Engineer: The target is a DUF6973 domain-containing protein from Actinomycetes: MGFLDQAIHAATGVPRLYAAGLKAGLGPAGAFEVLRISEAALRAAAAQGRGVPGRTNAMRHFMWQAVLTARFGRPAAATIARAQEQGTPRARDSRVDEHNNGVGQQHGLAHAEELKTLSTADAMALLVPVALEKWESDELIWIMPR

The starting design is a 77-residue minibinder: SVMEIVMEAIVTFPFKVEDDKDAKDLGIALHNIVKNDGKPTKKSVADFKKVLDKIVKKDPSLKKKAKKLVKKFKKEL

Folding the sequences together gives this model.
């Protein structure tokens, strides 16, 4: 129950992800990696959104969970995914994000050896075409909640 | 406050540091600043500065932000 835990418990966004990494047992170095992976996935997915509704969000959730799972295992990746969702309205995108996170976790588990030895940048570069293919085949989804 | 400075660091540096080992070192040094009930020490701030100096040597464009963060933590001593 330290100062950092108390402050981050009340925080949203990036500080929440950092706390989630610590709570998942990754230690301070691993928690910092979670932030890097999240930001790298967002940047790579944003470059591919191209005005298509939902594509950036779907790709981001797939790619970050694939890398987290490959590096830290599925239980840790899932814990971090749940912490990401705690600060947002649950009715809006939770089922969509849960689905796409799960697709990422499955891919990361299946391709862990390939992914875990890559730098974060190289992992994202590898995953972009995979994410685009999954988006085109409807394996990654986007459904407007309600 | 110390937590505000910590939040600034964690939104600023994770994706700006190219070398994964340097980023891990930075995460450790940042945590060590605050693990003592949010009270930085002369040693923890000095160790944090050492990691940032290594990073800035590889990417000098980060120098201004790194100096600002160290100065902010020093004001909390």
């Amino acid at each position: 129950m330290g100062f950092l835990d108390q402050a981050i418990h009340a925080a949203t966004g990036v500080p929440r992800l950092y706390a989630a990494g610590l709570k998942a047992g990754l230690g301070p170095a691993g928690a910092f990696e979670v932030l890097r992976i999240s930001e790298a996935a967002l940047r790579a997915a944003a470059a591919q959104g191209r005005g298509v509704p939902g594509r950036t969000n779907a790709m981001r959730h797939f790619m970050w969970q694939a890398v987290l799972t490959a590096r830290f295992g599925r239980p840790a990746a899932a814990t971090i995914a749940r912490a990401q969702e705690q600060g947002t309205p649950r009715a809006r995108d939770s089922r969509v994000d849960e689905h796409n996170n799960g697709v990422g976790q499955q891919h990361g588990l299946a391709h862990a050896e390939e992914l875990k030895t890559l730098s974060t940048a190289d992992a994202m570069a590898l995953l972009v075409p995979v994410a685009l293919e999954k988006w085109e085949s409807d394996e990654l989804i986007w459904i407007m909640p309600r | 406050s110390v937590m505000e400075i910590v939040m600034e660091a964690i939104v600023t540096f994770p994706f700006k540091v190219e070398d994964d080992k340097d980023a891990k070192d930075l995460g450790i040094a940042l945590h060590n600043i605050v693990k003592n009930d949010g009270k930085p020490t002369k040693k923890s701030v000095a160790d944090f500065k050492k990691v940032l100096d290594k990073i800035v040597k590889k990417d000098p464009s980060l120098k201004k932000k790194a100096k600002k963060l160290v100065k902010k933590f020093k004001k909390e001593l």

How does it sit?

Analyst: Every structure and outcome here is computed, and none is measured. The binder's first helix lies against a largely hydrophobic patch formed by target F3, V14, P15, Y18, F32 and L35. Its second helix covers target P28, A29 and F32. Around the connecting loop, the binder's backbone hydrogen-bonds to target R36.

Engineer: Binder I10 packs against target P15, Y18, F32 and L35. What does I10→F do?

Analyst: Predicted affinity decreases, and the design has no reliable pose. A rigid ring may fit poorly in so enclosed a spot.

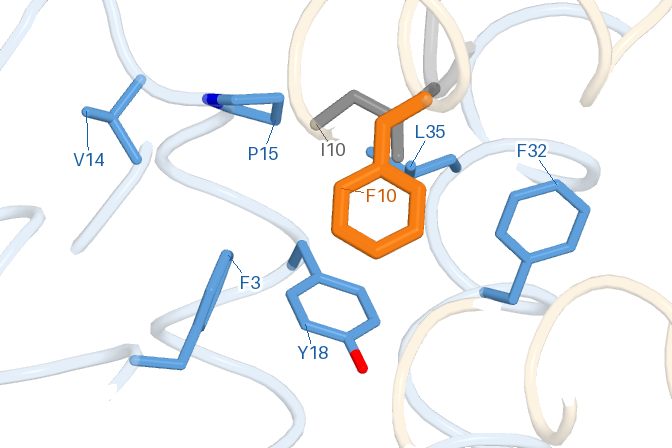
I10→F beside target P15, Y18, F32 and L35, with the old side chain gray, the new one orange and target residues blue. These views use one predicted model apiece and draw its polar contacts as dashes; the description keeps to bonds found in a majority of the models.

Engineer: How about P14→Y + H31→D + N36→K? Binder P14 contacts target F32, L35 and R36, H31 rests on target P28, and N36 has no stable partner.

Analyst: The combination decreases predicted affinity. With no dependable pose, I cannot single out a mutation.

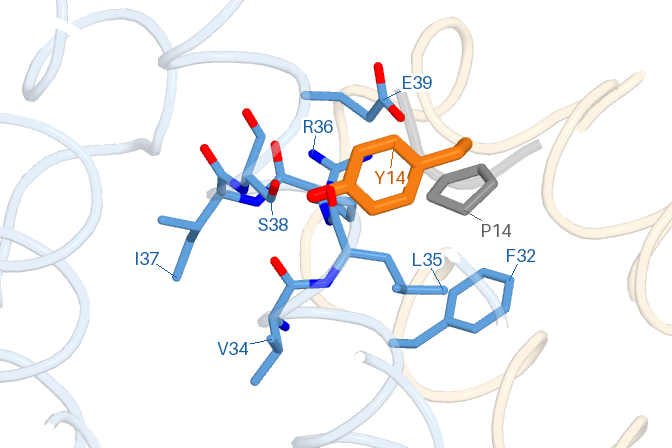
P14→Y overlaid on the earlier pose, near target F32, L35, R36 and E39.

Engineer: And M3→E + F13→L + P14→K? Binder M3 touches target F3, F13 makes no lasting contact, and P14 lies on target F32 and L35.

Analyst: Predicted affinity decreases, and the binder's placement is uncertain. Putting charges against hydrophobic surface could be the cost.

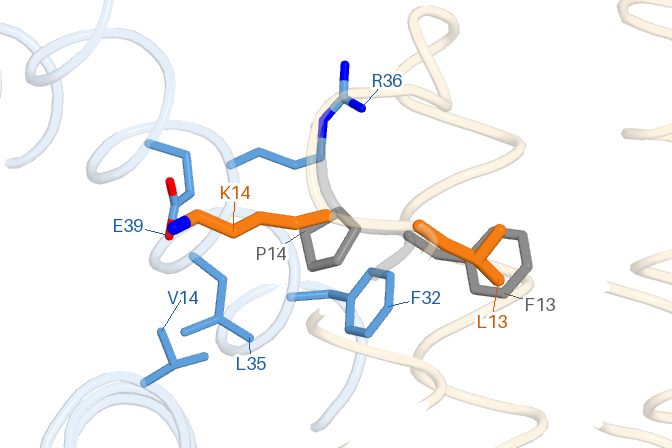
P14→K and F13→L overlaid on the earlier pose, near target F32, L35 and R36.

Engineer: Binder D20 forms a salt bridge with target R36. What happens with D20→E?

Analyst: Predicted affinity is essentially unchanged, so the starting design remains the incumbent. The longer acid trades that bridge for hydrogen bonds to target T120, apparently an even exchange.

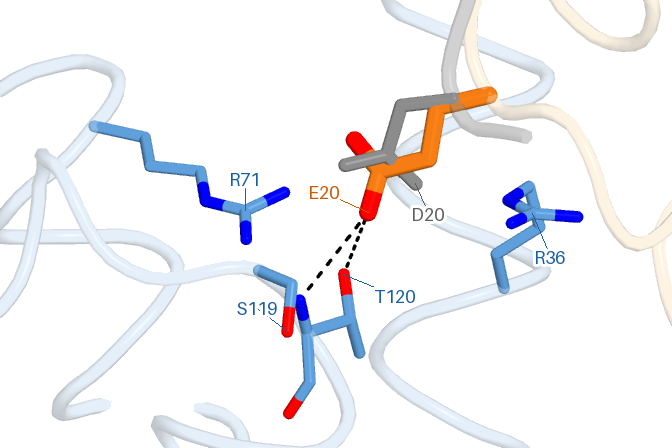
D20→E with target R36, R71, S119 and T120.

Engineer: Take M7→F + F15→L + G27→K. Binder M7 meets target P15, F15 meets target E39, and G27 grazes target P28 and F32.

Analyst: This design decreases predicted affinity and finds no clear binding position. Lysine may not fit where glycine faces the target, though the other mutations could also matter.

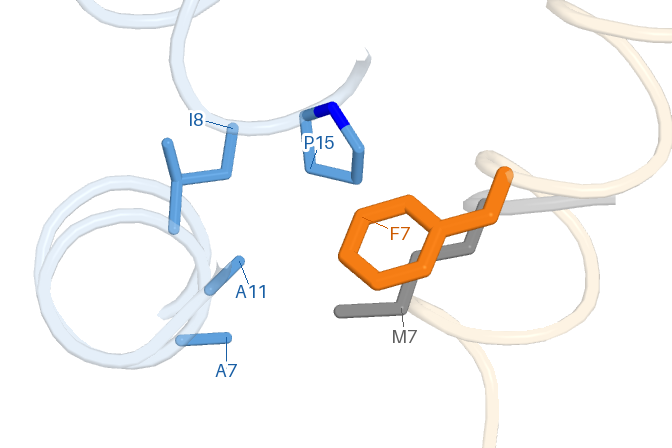
M7→F overlaid on the earlier pose, near target A7, I8, A11 and P15.

Engineer: What does H31→D do alone, replacing the histidine on target P28?

Analyst: Predicted affinity decreases, without a trustworthy pose. A small, charged aspartate probably cannot replace the ring's packing against proline in this arrangement.

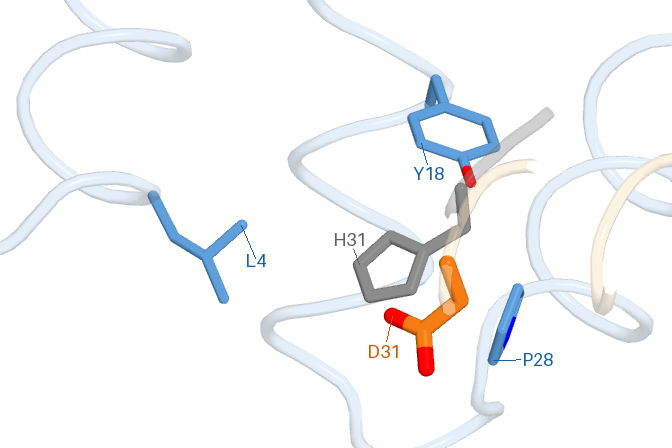
H31→D with target L4, Y18 and P28.

Engineer: Consider V17→L + D20→V + G27→N. Binder V17 binds target R36 through its backbone, D20 pairs with the same arginine, and G27 skims target P28 and F32.

Analyst: Together they decrease predicted affinity, and no convincing complex emerges. Valine cannot make the salt bridge and asparagine may crowd the interface, but their effects are not separated.

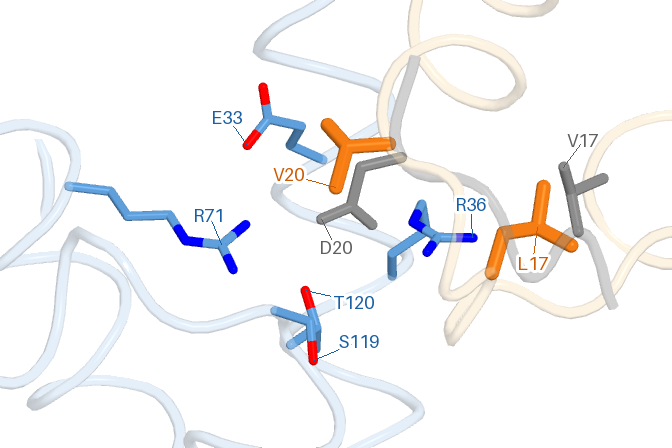
D20→V and V17→L overlaid on the earlier pose, near target E33, R36 and T120.

Engineer: What about I10→A, at the isoleucine among target P15, Y18, F32 and L35?

Analyst: There is a decrease in predicted affinity, and the pose is unresolved. Since phenylalanine also loses here, this arrangement seems to need something close to isoleucine's size and shape.

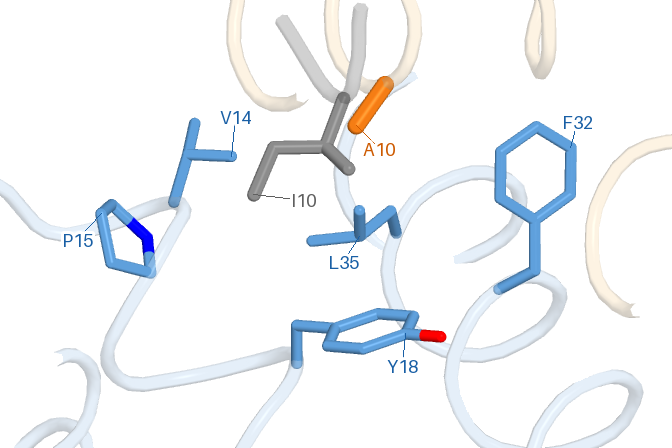
I10→A with target P15, Y18, F32 and L35.

Engineer: How does P14→Y + F15→R + H31→D fare? Binder P14 packs on target F32 and L35, F15 on target E39, and H31 on target P28.

Analyst: Predicted affinity increases greatly, making this the incumbent. Binder Y14 spans target V14, F32, L35 and E39, keeping the backbone bond to R36. Binder R15 forms a salt bridge with target E39, though it lies near the like-charged R43. Binder D31 hydrogen-bonds to the backbone of target A29.

The pose also shifts. Binder V6 and I10 reach target P28, and M7 reaches target Y18, while binder E18 loses its bond to target R36 and K24 its bridge to target E33. The same Y14 and D31 lose when combined with N36→K, so R15 may help establish this arrangement, but it is never tested alone.

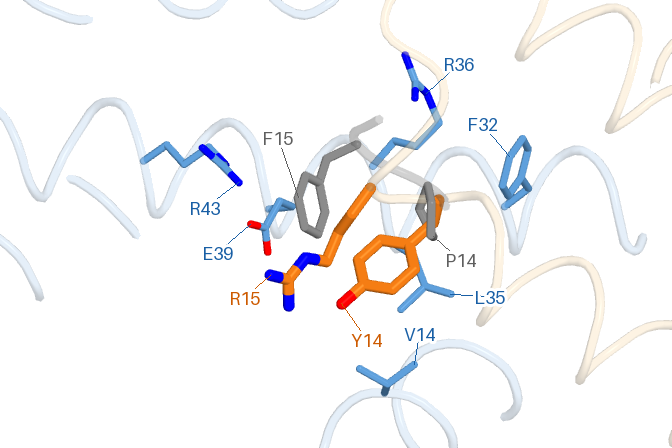
P14→Y and F15→R with target V14, F32, L35, R36, E39 and R43.

Engineer: On that incumbent, binder M3 touches target F3, V6 touches target P28, and V11 touches target V14. What does M3→L + V6→I + V11→Y give?

Analyst: A large decrease in predicted affinity, with no credible pose. Extra bulk at binder positions 6 and 11 may hold the helix off the target.

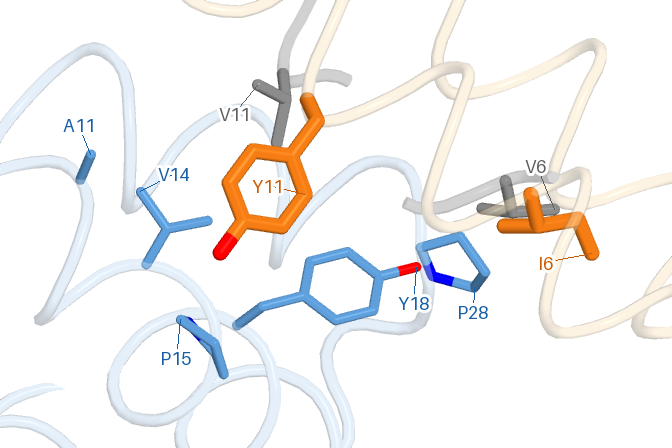
V11→Y and V6→I with target V14, P15, Y18 and P28.

Engineer: And D20→E + L26→Y + K65→D? Binder D20 now bonds to target R36 and the T120 backbone, L26 lies on target F32, and K65 has no consistent contact.

Analyst: Predicted affinity increases, and all three mutations carry forward. Binder E20 bridges target R36 and R71, packs against S119 and hydrogen-bonds to T120. Binder Y26 stays on target F32, and D65 still has no partner. Glutamate's reach or tyrosine's broad ring could help, but D20→E alone is neutral in the starting design, so the credit is uncertain.

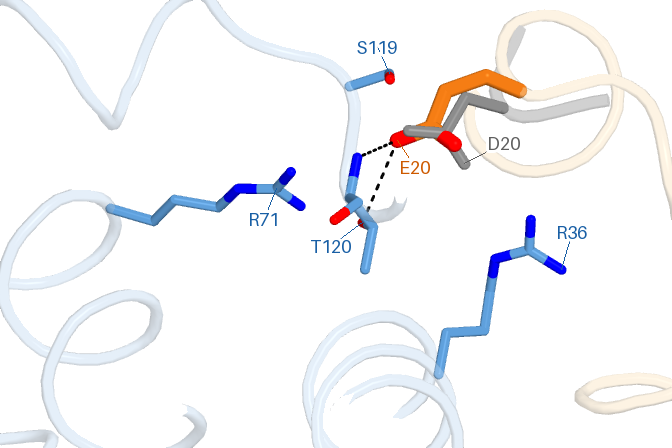
D20→E with target R36, R71, S119 and T120.

Engineer: What of F13→V + Y14→M + G27→M? Binder F13 now touches target F32, Y14 stretches from target V14 across F32 and L35 to E39, and G27 brushes target P28, A29 and F32.

Analyst: Predicted affinity decreases sharply, and the binder has no well-defined placement. Losing the tyrosine's wide coverage and filling the space at glycine are both plausible causes.

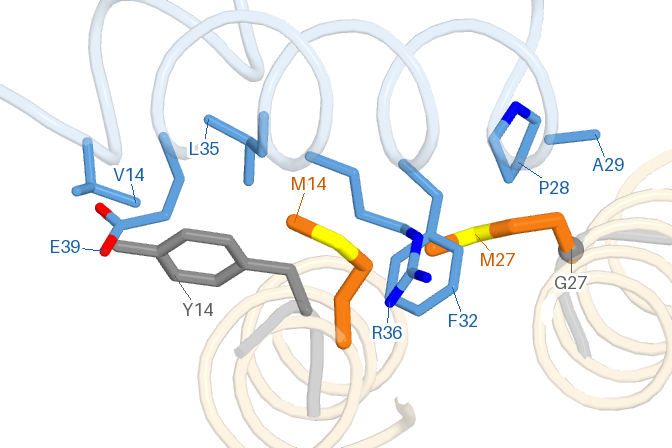
Y14→M and G27→M overlaid on the earlier pose, near target P28, F32, L35 and E39.

Engineer: Binder I10 now sits against target Y18, P28 and F32. What does I10→A do here?

Analyst: It increases predicted affinity and gives a new incumbent. Binder A10 still touches target Y18 and F32, while M3 packs on target F3 and L22, and M7 gains target A19. Binder E20 loosens from target S119 and T120. The smaller side chain probably lets the shifted helix settle closer, which would explain why the same mutation loses in the starting pose.

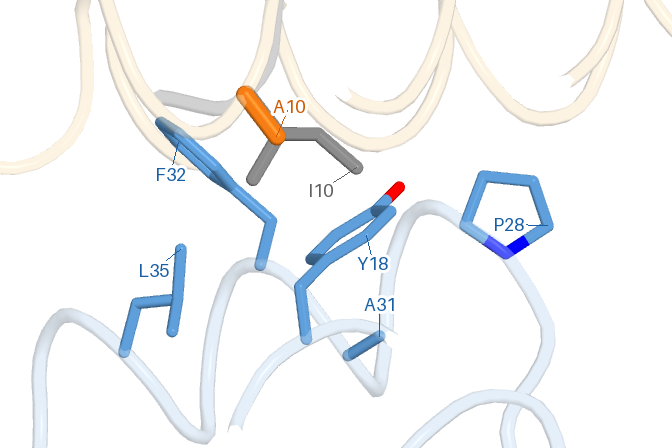
I10→A with target Y18, P28, A31, F32 and L35.

Engineer: Take E4→W + V17→Y + G27→Y. Binder E4 lies against target F3, V17's backbone binds target R36, and G27 lightly contacts target P28, A29 and F32.

Analyst: The decrease in predicted affinity is large, and no firm pose remains. Every design replacing G27 loses, which suggests little room there, although each also carries other mutations.

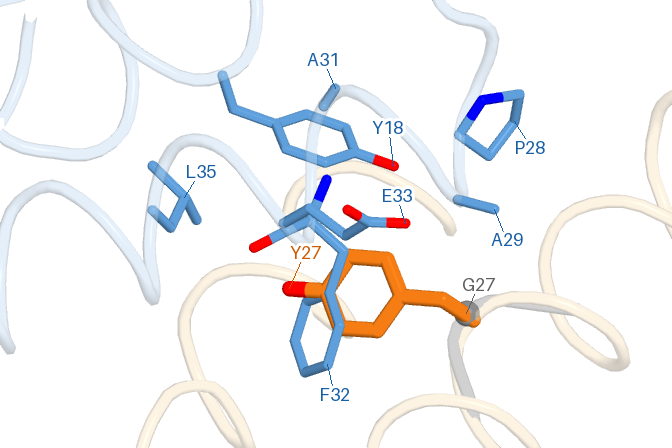
G27→Y overlaid on the earlier pose, near target P28, A29, F32 and E33.

Engineer: Binder E20 now only grazes target S119, T120 and A121. What does E20→K do?

Analyst: Predicted affinity holds about steady, and the incumbent keeps glutamate. Binder K20 just brushes target S119. Tolerating a charge reversal suggests this position contributes little in the current pose.

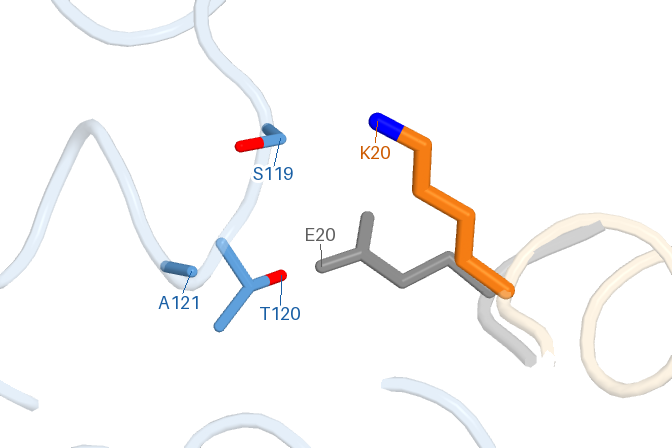
E20→K with target S119, T120 and A121.

Engineer: And V6→Y, where the binder's valine packs against target Y18 and P28?

Analyst: Predicted affinity decreases steeply. Binder Y6 packs against and hydrogen-bonds to target Y18, and E20 regains target S119 and T120. However, position 6 leaves target P28, and binder M3 loses target L22. The ring probably displaces the helix, costing more than the new bonds repay.

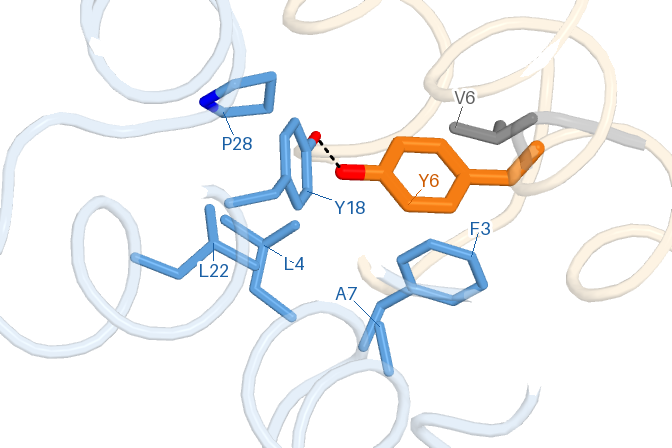
V6→Y near target Y18, L22 and P28, with the old binder overlaid on the new pose.

Engineer: Binder F13 now has only a glancing contact with target F32. What about F13→M?

Analyst: Predicted affinity is about the same, so phenylalanine stays. Binder M13 also just skims target F32, consistent with a peripheral position.

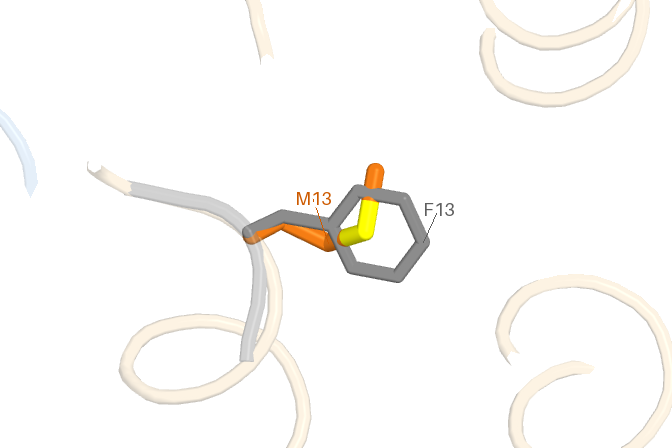
F13→M, with no target residue close enough to be drawn.

Engineer: Which design is best overall?

Analyst: The incumbent with I10→A + P14→Y + F15→R + D20→E + L26→Y + H31→D + K65→D. Its modelled interface is confident, and its predicted affinity is far above the starting design's.

Its sequence is: SVMEIVMEAAVTFYRKVEDEKDAKDYGIALDNIVKNDGKPTKKSVADFKKVLDKIVKKDPSLKKDAKKLVKKFKKEL

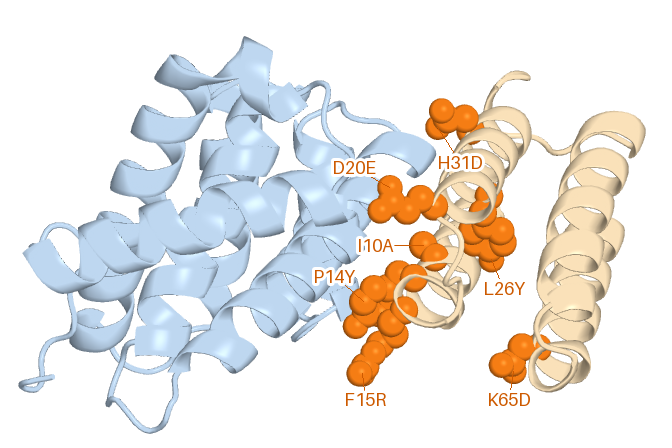
The whole final complex, with the target pale blue, the binder pale orange and side chains that differ from the start as orange spheres.

Engineer: What does this target want from a binder?

Analyst: The predictions favor a closely fitted hydrophobic helix. Binder M3, M7 and V11 supply nonpolar cover for target F3, V14, P15, Y18, A19 and L22. Compact V6 and A10 sit against target Y18, P28 and F32, with alanine preferred only in the shifted pose.

They also favor a combination of an aromatic at binder position 14 over target F32 and L35, a positive charge at 15 facing target E39, and a hydrogen-bond acceptor at 31 for the target A29 backbone. Binder Y26 and V34 add packing on target F32 and P28, and the backbone at binder positions 14 and 17 holds target R36. Binder positions 13 and 20 appear tolerant.

The predictions argue against a bulky ring at binder position 6, and at 10 in the starting pose. More tentatively, they argue against replacing binder G27 or putting charges on the target's hydrophobic patch.